The target is a PqqD family protein from Solirubrobacterales.

Target sequence: MPDASLLLAAKVRMPQHVVYRSFPSETVVLNLQTGKYHGLNATAGRMLEVLERADCVRDAAAELAVSYEQAQSAIEADLCTLCSSLLERGLIETDGSSGP

Starting binder sequence: GKSYLERAREILEKYKGKEELSEKDIREIFKELKKYAEFDYIDNGEKFMKWVENNPEVQYKIIEDLRKYLQ

All structures and effects on binding described here are computer predictions, not measurements.

Trial 1 begins from the starting binder, which serves as the parent sequence, the best design so far. Binder K61, in helix 4, rests against the target's R21 and F23. What does reversing its charge with K61E do?

Prediction: The modelled interaction is essentially unchanged, and the parent sequence stays. E61 keeps both neighbours and adds a salt bridge to R21. That pairing may gain little because water competes for both charges.

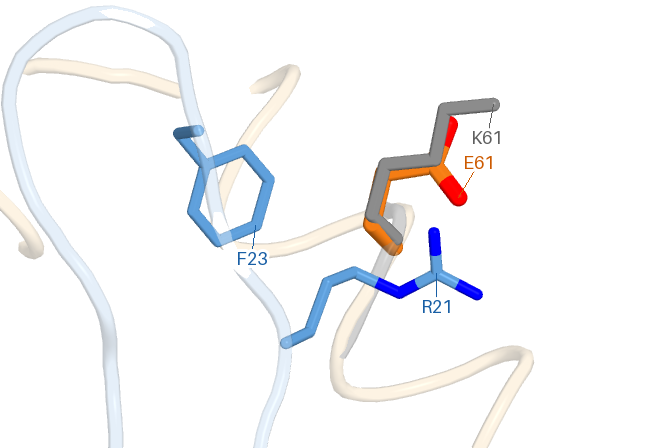
K61E beside target R21 and F23, with the old side chain in gray, the new one in orange and target residues in blue. Dashes in these pictures mark polar contacts in a single prediction; only those that persist from model to model count as bonds in the text.

In trial 2, what comes of Y4E/A37V/K61L? Binder Y4, in helix 1, lies against target L30, L32, G35 and Y37 and hydrogen-bonds to Y37 and the Q33 backbone. Binder A37 also touches target Y37, while K61 meets R21 and F23.

Prediction: The modelled interaction gets weaker, and the variant is dropped. No reliable binding pose emerges. A charge in place of the Y4 ring could suit that largely nonpolar patch poorly, but the three replacements cannot be separated.

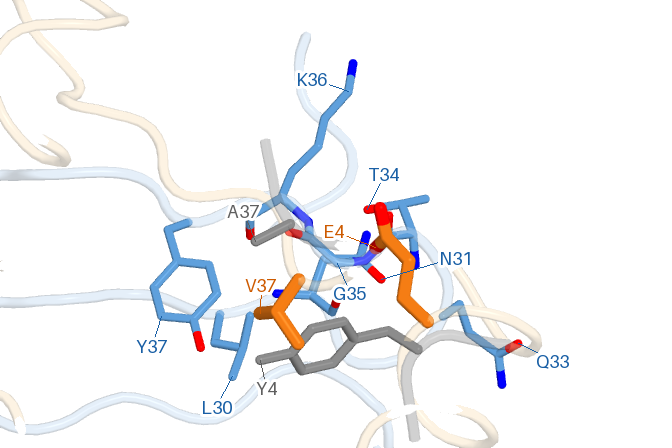
Y4E and A37V, overlaid on the parent's pose, near target L30, G35 and Y37.

Trial 3 concerns binder I42, a loop residue that contacts target L40 and R89 and makes a backbone hydrogen bond with G39. Does its isomer, introduced by I42L, behave differently?

Prediction: The modelled interaction holds about level, so I42 remains. The leucine only grazes G39 and R89, and the contacts do not explain why this looser fit costs so little.

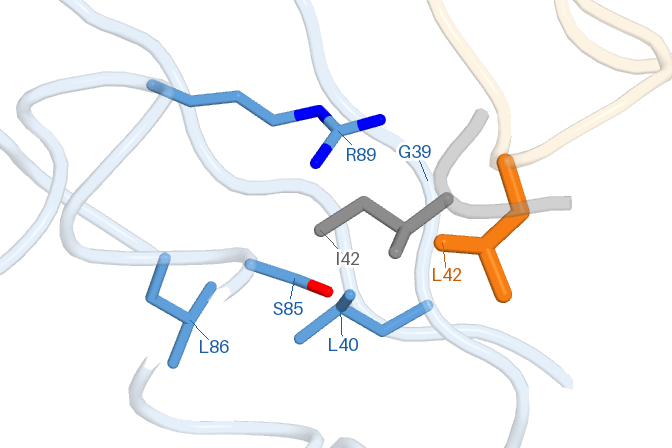
I42L near target G39, L40 and R89.

How does the binder respond to Y41N/I42H/F48Q in trial 4? Binder Y41 lies along target E26, G39 and L40, hydrogen-bonding to E26 and the N41 backbone. I42 meets G39, L40 and R89, and F48 covers V28, Y37, H38 and G39.

Prediction: There is little net change in the modelled interaction, and the parent sequence stands. The binder shifts position. Its new N41 and H42 hardly engage the target, but Q48 hydrogen-bonds to E26, binder D43 pairs with target R89, and binder M49 reaches target Y37. These gains may offset the losses, which include Y4's contacts with L30 and Y37.

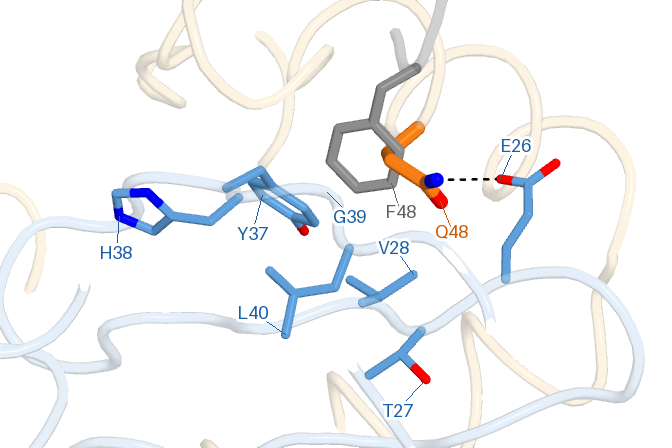
F48Q among target E26, V28, Y37 and G39.

Binder L5 touches target L32, and their backbones hydrogen-bond. What happens in trial 5, when L5K puts a charge here?

Prediction: The modelled interaction is much as before, and L5K is not kept. K5 preserves both kinds of contact, and binder L66 settles against target L30. The hydrocarbon stem of lysine can probably stand in for leucine.

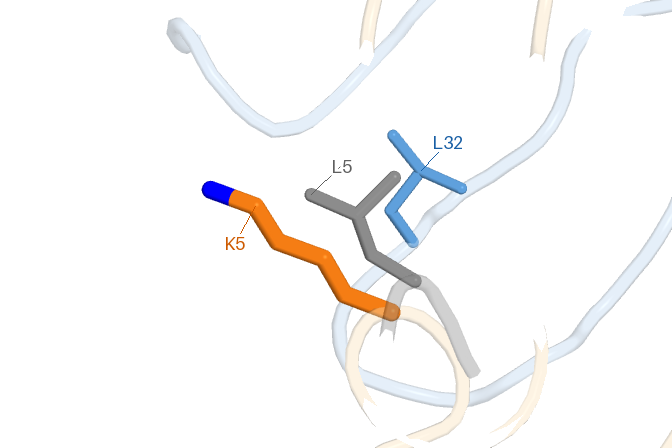
L5K next to target L32.

Trial 6 changes three aromatic residues with Y4I/Y41H/W51H. Binder Y4 sits by target L30, L32, G35 and Y37, Y41 by E26, G39 and L40, and W51, in helix 3, by F23, E26 and V28. What is the effect?

Prediction: The result is a weaker modelled interaction, so the variant is set aside. It cannot be placed on the target with confidence. Shrinking three rings or removing them plausibly sacrifices too much contact surface, though no single replacement can be blamed.

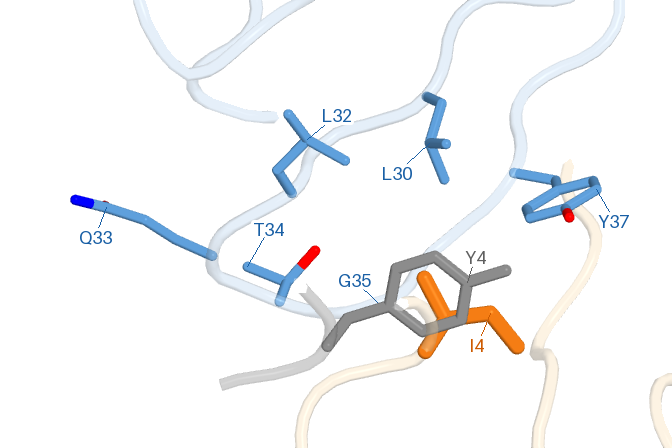
Y4I near target L30, L32, G35 and Y37.

What does D40E/G45D/L66I bring in trial 7? Binder D40 pairs its backbone with target Y37 and G39, hydrogen-bonds to H38 and forms a salt bridge with R89. G45 has no lasting target contact, and L66 only brushes L30 and L32.

Prediction: The modelled interaction gets stronger, and this variant becomes the parent sequence. E40 retains the hydrogen bonds and salt bridge while also lying against R89. I66 rests on L30, which Y4 leaves, and binder Y69 gains contact with target H17. D45 stays clear of the target. Glutamate's longer reach and the nonpolar fit at L30 may both help, but neither is tested alone.

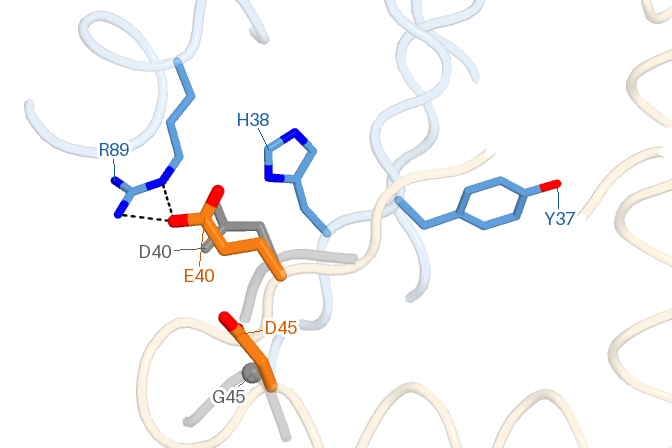
D40E and G45D, shown with target Y37, H38 and R89.

Trial 8 removes a hydroxyl with Y41F. Binder Y41 contacts target E26, G39, L40 and N41, with hydrogen bonds to E26 and the N41 backbone. Does the hydroxyl matter?

Prediction: Without it the modelled interaction weakens, and tyrosine stays. F41 merely skims G39. In this parent, the hydroxyl apparently holds the ring against the target, so its loss costs packing as well as hydrogen bonds.

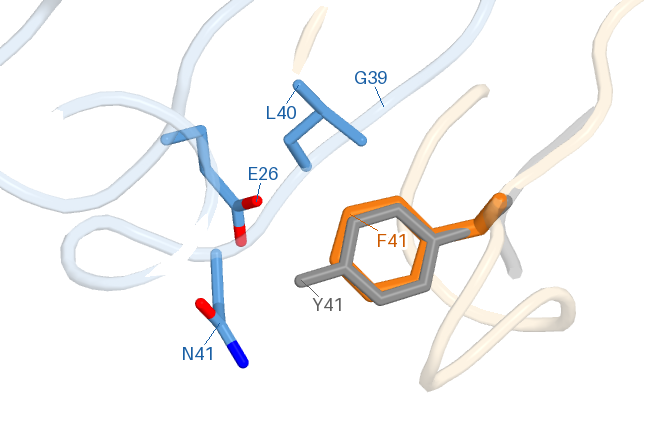
Y41F near target E26, G39, L40 and N41.

Binder I66, in helix 4, rests on target L30. How does I66K fare in trial 9?

Prediction: The modelled interaction becomes far weaker, and the replacement is discarded. No dependable pose is found. Lysine probably brings its charge into a nonpolar spot, which could disturb the interface or the binder's own fold. Unlike position 5, this leucine-facing position does not accept it.

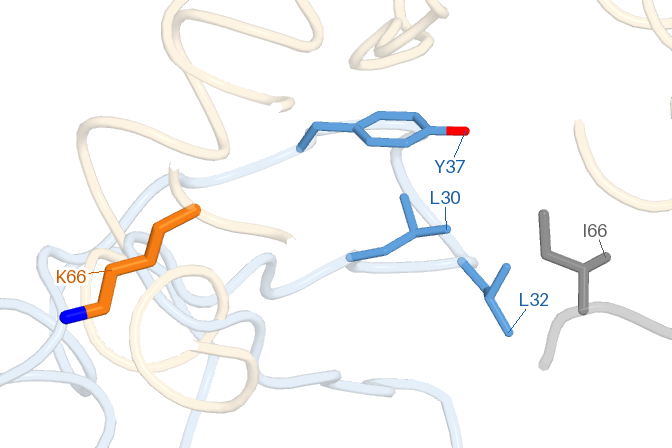
I66K, overlaid on the parent's pose, near target L30, L32 and Y37.

Trial 10 combines I42L/N44G in one binder loop. I42 currently touches only target L40, and N44 makes no persistent contact. What follows?

Prediction: A stronger modelled interaction makes this the new parent sequence. L42 contacts L40 and R89 and forms a backbone hydrogen bond with G39, while binder Y41 loses its bond to the target's N41 backbone. G44 itself stays off the target. Since I42L alone was neutral in an earlier parent, glycine's flexibility may help the loop settle, though the replacements from trial 7 could also matter.

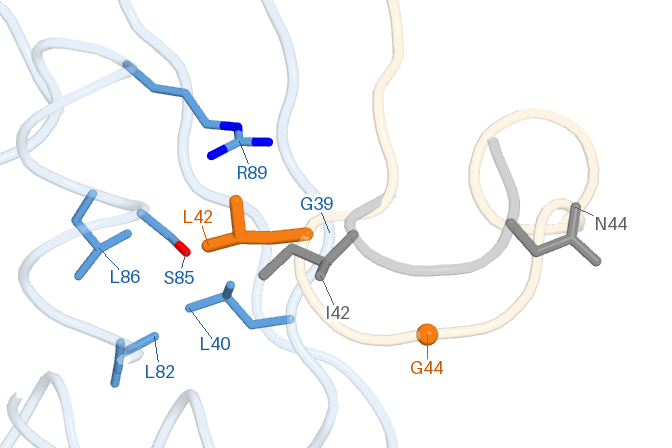
I42L and N44G, shown with target G39, L40 and R89.

Binder W51 spreads over target F23, E26 and V28. In trial 11, what difference does the smaller ring of W51F make?

Prediction: The modelled interaction gets weaker, so tryptophan is retained. F51 still meets F23 and E26 but no longer V28, and binder Y4 loses touch with target T34. The larger indole ring seems necessary to span this patch.

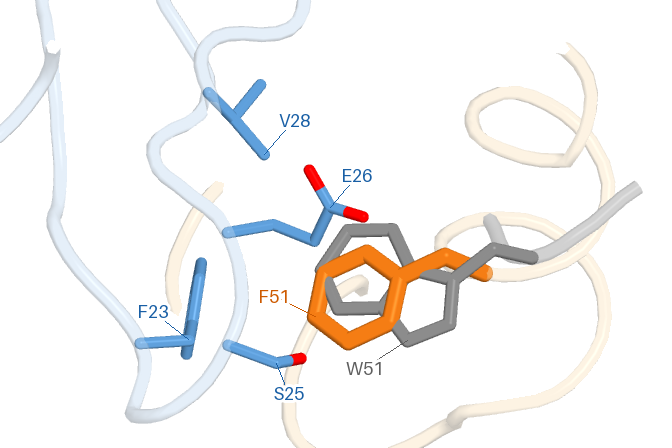
W51F against target F23, E26 and V28.

What about Y4W/D43Q/F48V, in trial 12? Binder Y4 touches target L32, T34 and G35 and hydrogen-bonds to Y37. The D43 backbone bonds to target N41, and F48 covers V28, Y37, H38 and G39.

Prediction: The modelled interaction is much weaker, and the parent sequence stays. W4 lacks the hydrogen bond to Y37, and V48 reaches only E26 and G39. Binder L5 also parts from L32, and W51 from V28. Q43 gains contacts with G39, L40 and A44, and binder E38 a salt bridge to target K36. These presumably cannot repay the combined losses around Y37, V28 and L32.

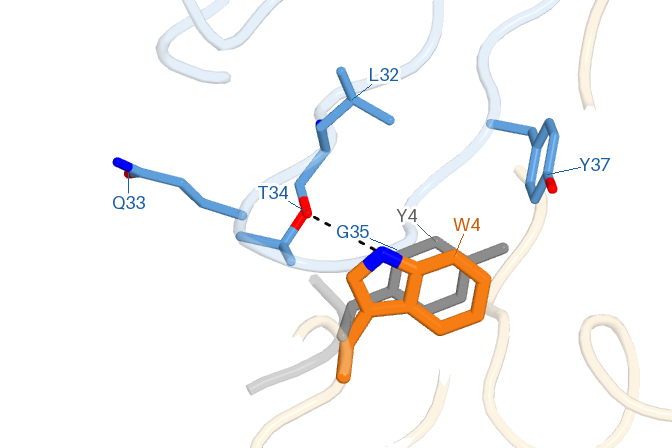
Y4W near target L32, T34, G35 and Y37.

Trial 13 makes E38S/W51F/K61E. Binder E38 pairs its backbone with target G35 and Y37 and leans on K36. W51 covers F23, E26 and V28, and K61 sits on F23 and near the like-charged R21. How does the combination do?

Prediction: It weakens the modelled interaction and is not adopted. S38 keeps the backbone pairing but loses K36, E61 forms a salt bridge with R21, and F51 again misses V28. W51F is a likely contributor, given its effect alone.

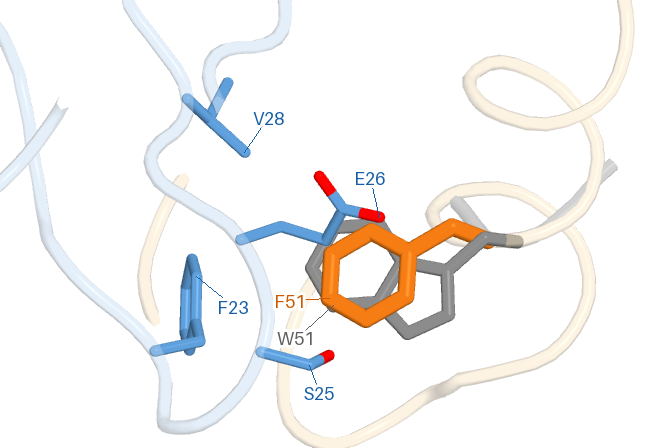
W51F, from the triple replacement, with target F23, E26 and V28.

Trial 14 leaves binder E38 in place and makes only W51F/K61E, at the positions facing target F23, E26, V28 and R21. What is the outcome for this pair?

Prediction: The modelled interaction is again weaker than with the parent sequence, which stands. E61 pairs with R21, and F51 falls short of V28. The decline therefore does not require E38S, and the salt bridge apparently cannot make up for the smaller ring.

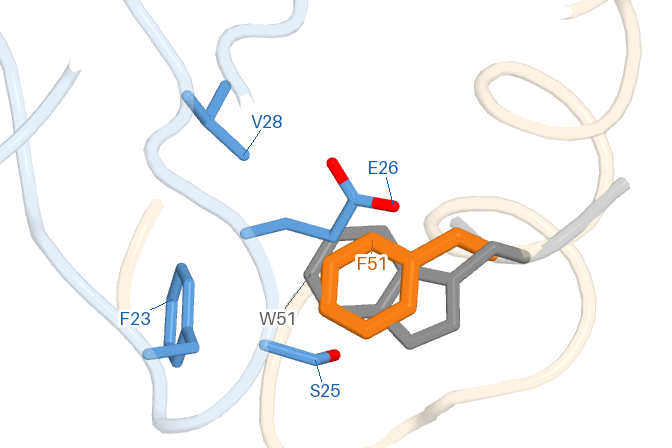
W51F, from the double replacement, with target F23, E26 and V28.

Binder E19 has no regular contact with the target, while D43 bonds to target N41 through its backbone. What does E19K/D43E do in trial 15?

Prediction: No clear change appears in the modelled interaction, and neither replacement is carried forward. K19 stays away from the target, and E43 lightly brushes G39 and N41. Neither side chain seems to bear much of the interface.

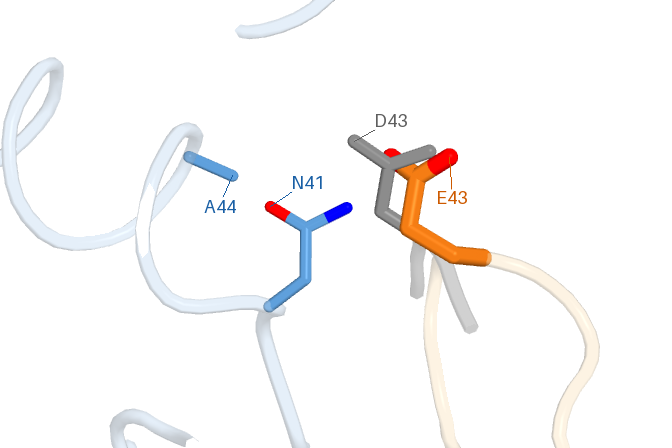
D43E near target N41 and A44.

In trial 16, how does L5Q/E40Q/I62K affect the complex? Binder L5 touches target L32. E40 pairs its backbone with Y37 and G39, hydrogen-bonds to H38 and forms a salt bridge with R89. I62 lies against V28 and Y37.

Prediction: The modelled interaction gets far weaker, and the variant is rejected. Its pose is too uncertain to read contacts from. Neutral Q40 cannot form a salt bridge, and K62 would put charge on a nonpolar surface. Either could be costly, as could L5Q, although position 5 accepted lysine.

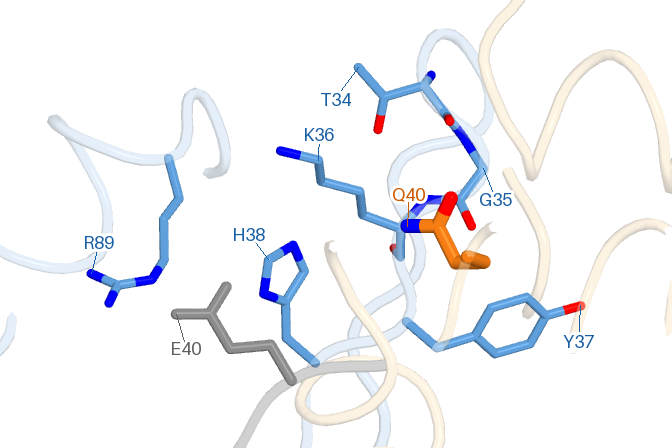
E40Q, overlaid on the parent's pose, near target Y37, H38 and R89.

Binder A37 touches target Y37, and binder Y69, in helix 4, rests against Q16, H17 and L32. What results from A37M/Y69Q in trial 17?

Prediction: The modelled interaction weakens, leaving the parent sequence in place. M37 still touches Y37. Q69 keeps L32 and hydrogen-bonds to the Q16 backbone, but no longer packs against Q16 or H17. Losing the broad ring may be the cost, though methionine's bulk cannot be ruled out.

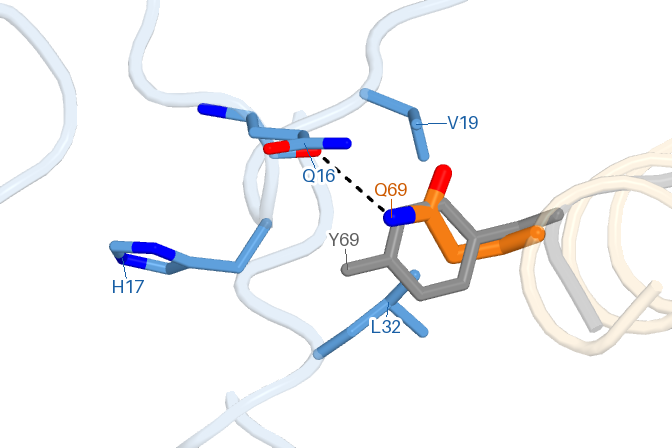
Y69Q near target Q16, H17 and L32.

Trial 18 returns to binder Y41, which in the current parent sequence only grazes target G39. What does Y41N do on its own?

Prediction: The modelled interaction grows stronger, and the variant takes over as the parent sequence. The binder's N41 also hardly touches G39, but the neighbouring loop gains backbone hydrogen bonds, from D43 to target G39 and N41 and from G44 to G39. Binder Y4 loses contact with T34. The tyrosine had already lost the bonds it made going into trial 8, so a small polar residue may now free the loop to lie against the target.

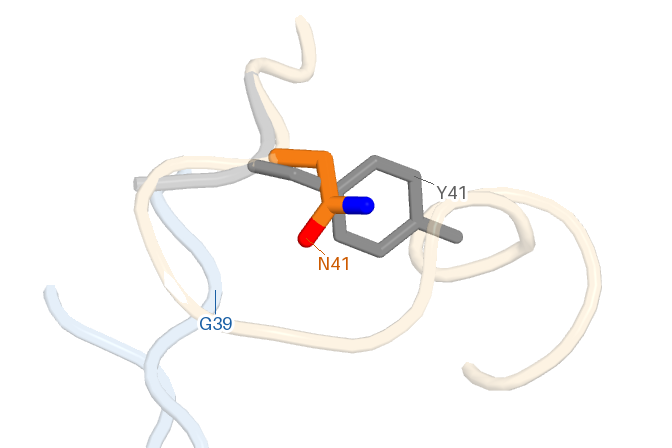
Y41N beside target G39.

How does Y4F/E40D play out in trial 19? Binder Y4 contacts target L32, G35 and Y37, hydrogen-bonding to Y37. E40 pairs its backbone with Y37 and G39 and engages both H38 and R89.

Prediction: The modelled interaction is far weaker, so both replacements are dropped. F4 loses Y37 altogether. D40 keeps its bond to H38 and its salt bridge, but not its packing on R89 or its backbone bond to G39. Backbone bonds also vanish from binder L5 to L32 and from D43 to G39 and N41. The missing hydroxyl and shorter acid may each loosen the fit, but their shares are unknown.

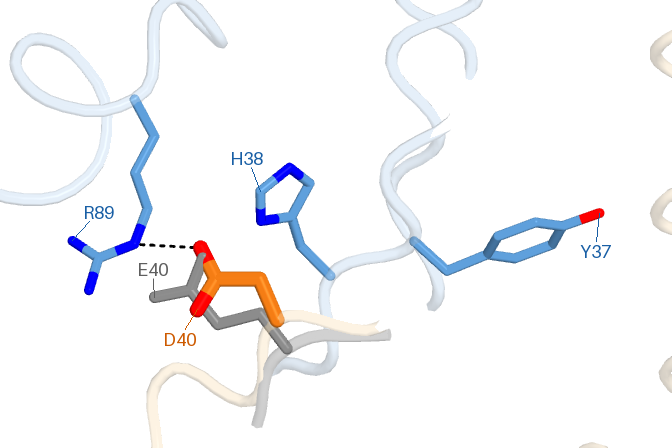
E40D near target Y37, H38 and R89.

The best design is the one from trial 18, carrying D40E/Y41N/I42L/N44G/G45D/L66I. Its modelled interaction is far stronger than that of the starting binder, and its interface is predicted with confidence.

Final binder sequence: GKSYLERAREILEKYKGKEELSEKDIREIFKELKKYAEFENLDGDEKFMKWVENNPEVQYKIIEDIRKYLQ

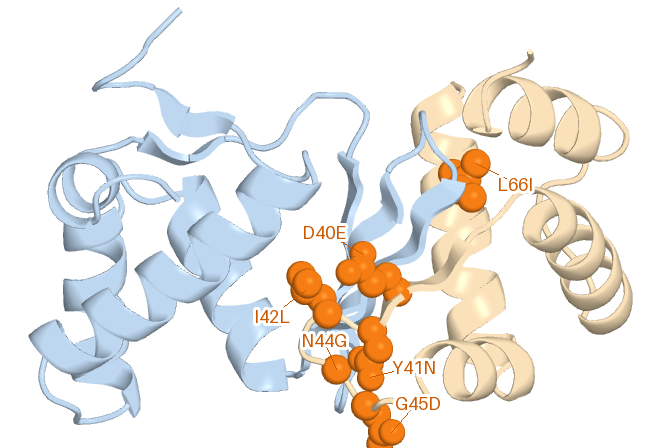
The final complex, with the target in pale blue, the binder in pale orange and side chains that differ from the start as orange spheres.

For this target, the predictions favor a binder that pairs its backbone with the strand from G35 to G39, using binder positions 38 and 40, and continues those hydrogen bonds through the loop at 42 to 44. The preferred combination has glutamate at 40 to reach target H38 and R89, leucine at 42 against L40, S85 and R89, and glycine at 44. With that loop, asparagine is favored over tyrosine at 41.

Around the strand, the predictions favor aromatic and nonpolar cover. Binder W51 spans target F23, E26 and V28, and F48 and I62 lie over V28 and Y37. I66 meets L30, Y4 hydrogen-bonds to Y37 beside L32, and Y69 covers Q16, H17 and L32. Binder D65 supplies a salt bridge to R21, while adding another from position 61 brings no predicted gain. Position 5 is comparatively forgiving.

The clearest things to avoid are lysine at 66 and a smaller ring at 51. Replacing Y4 or Y69, putting valine at 48, charging 62, and shortening or neutralizing E40 also look unfavorable, though each was seen only alongside other replacements.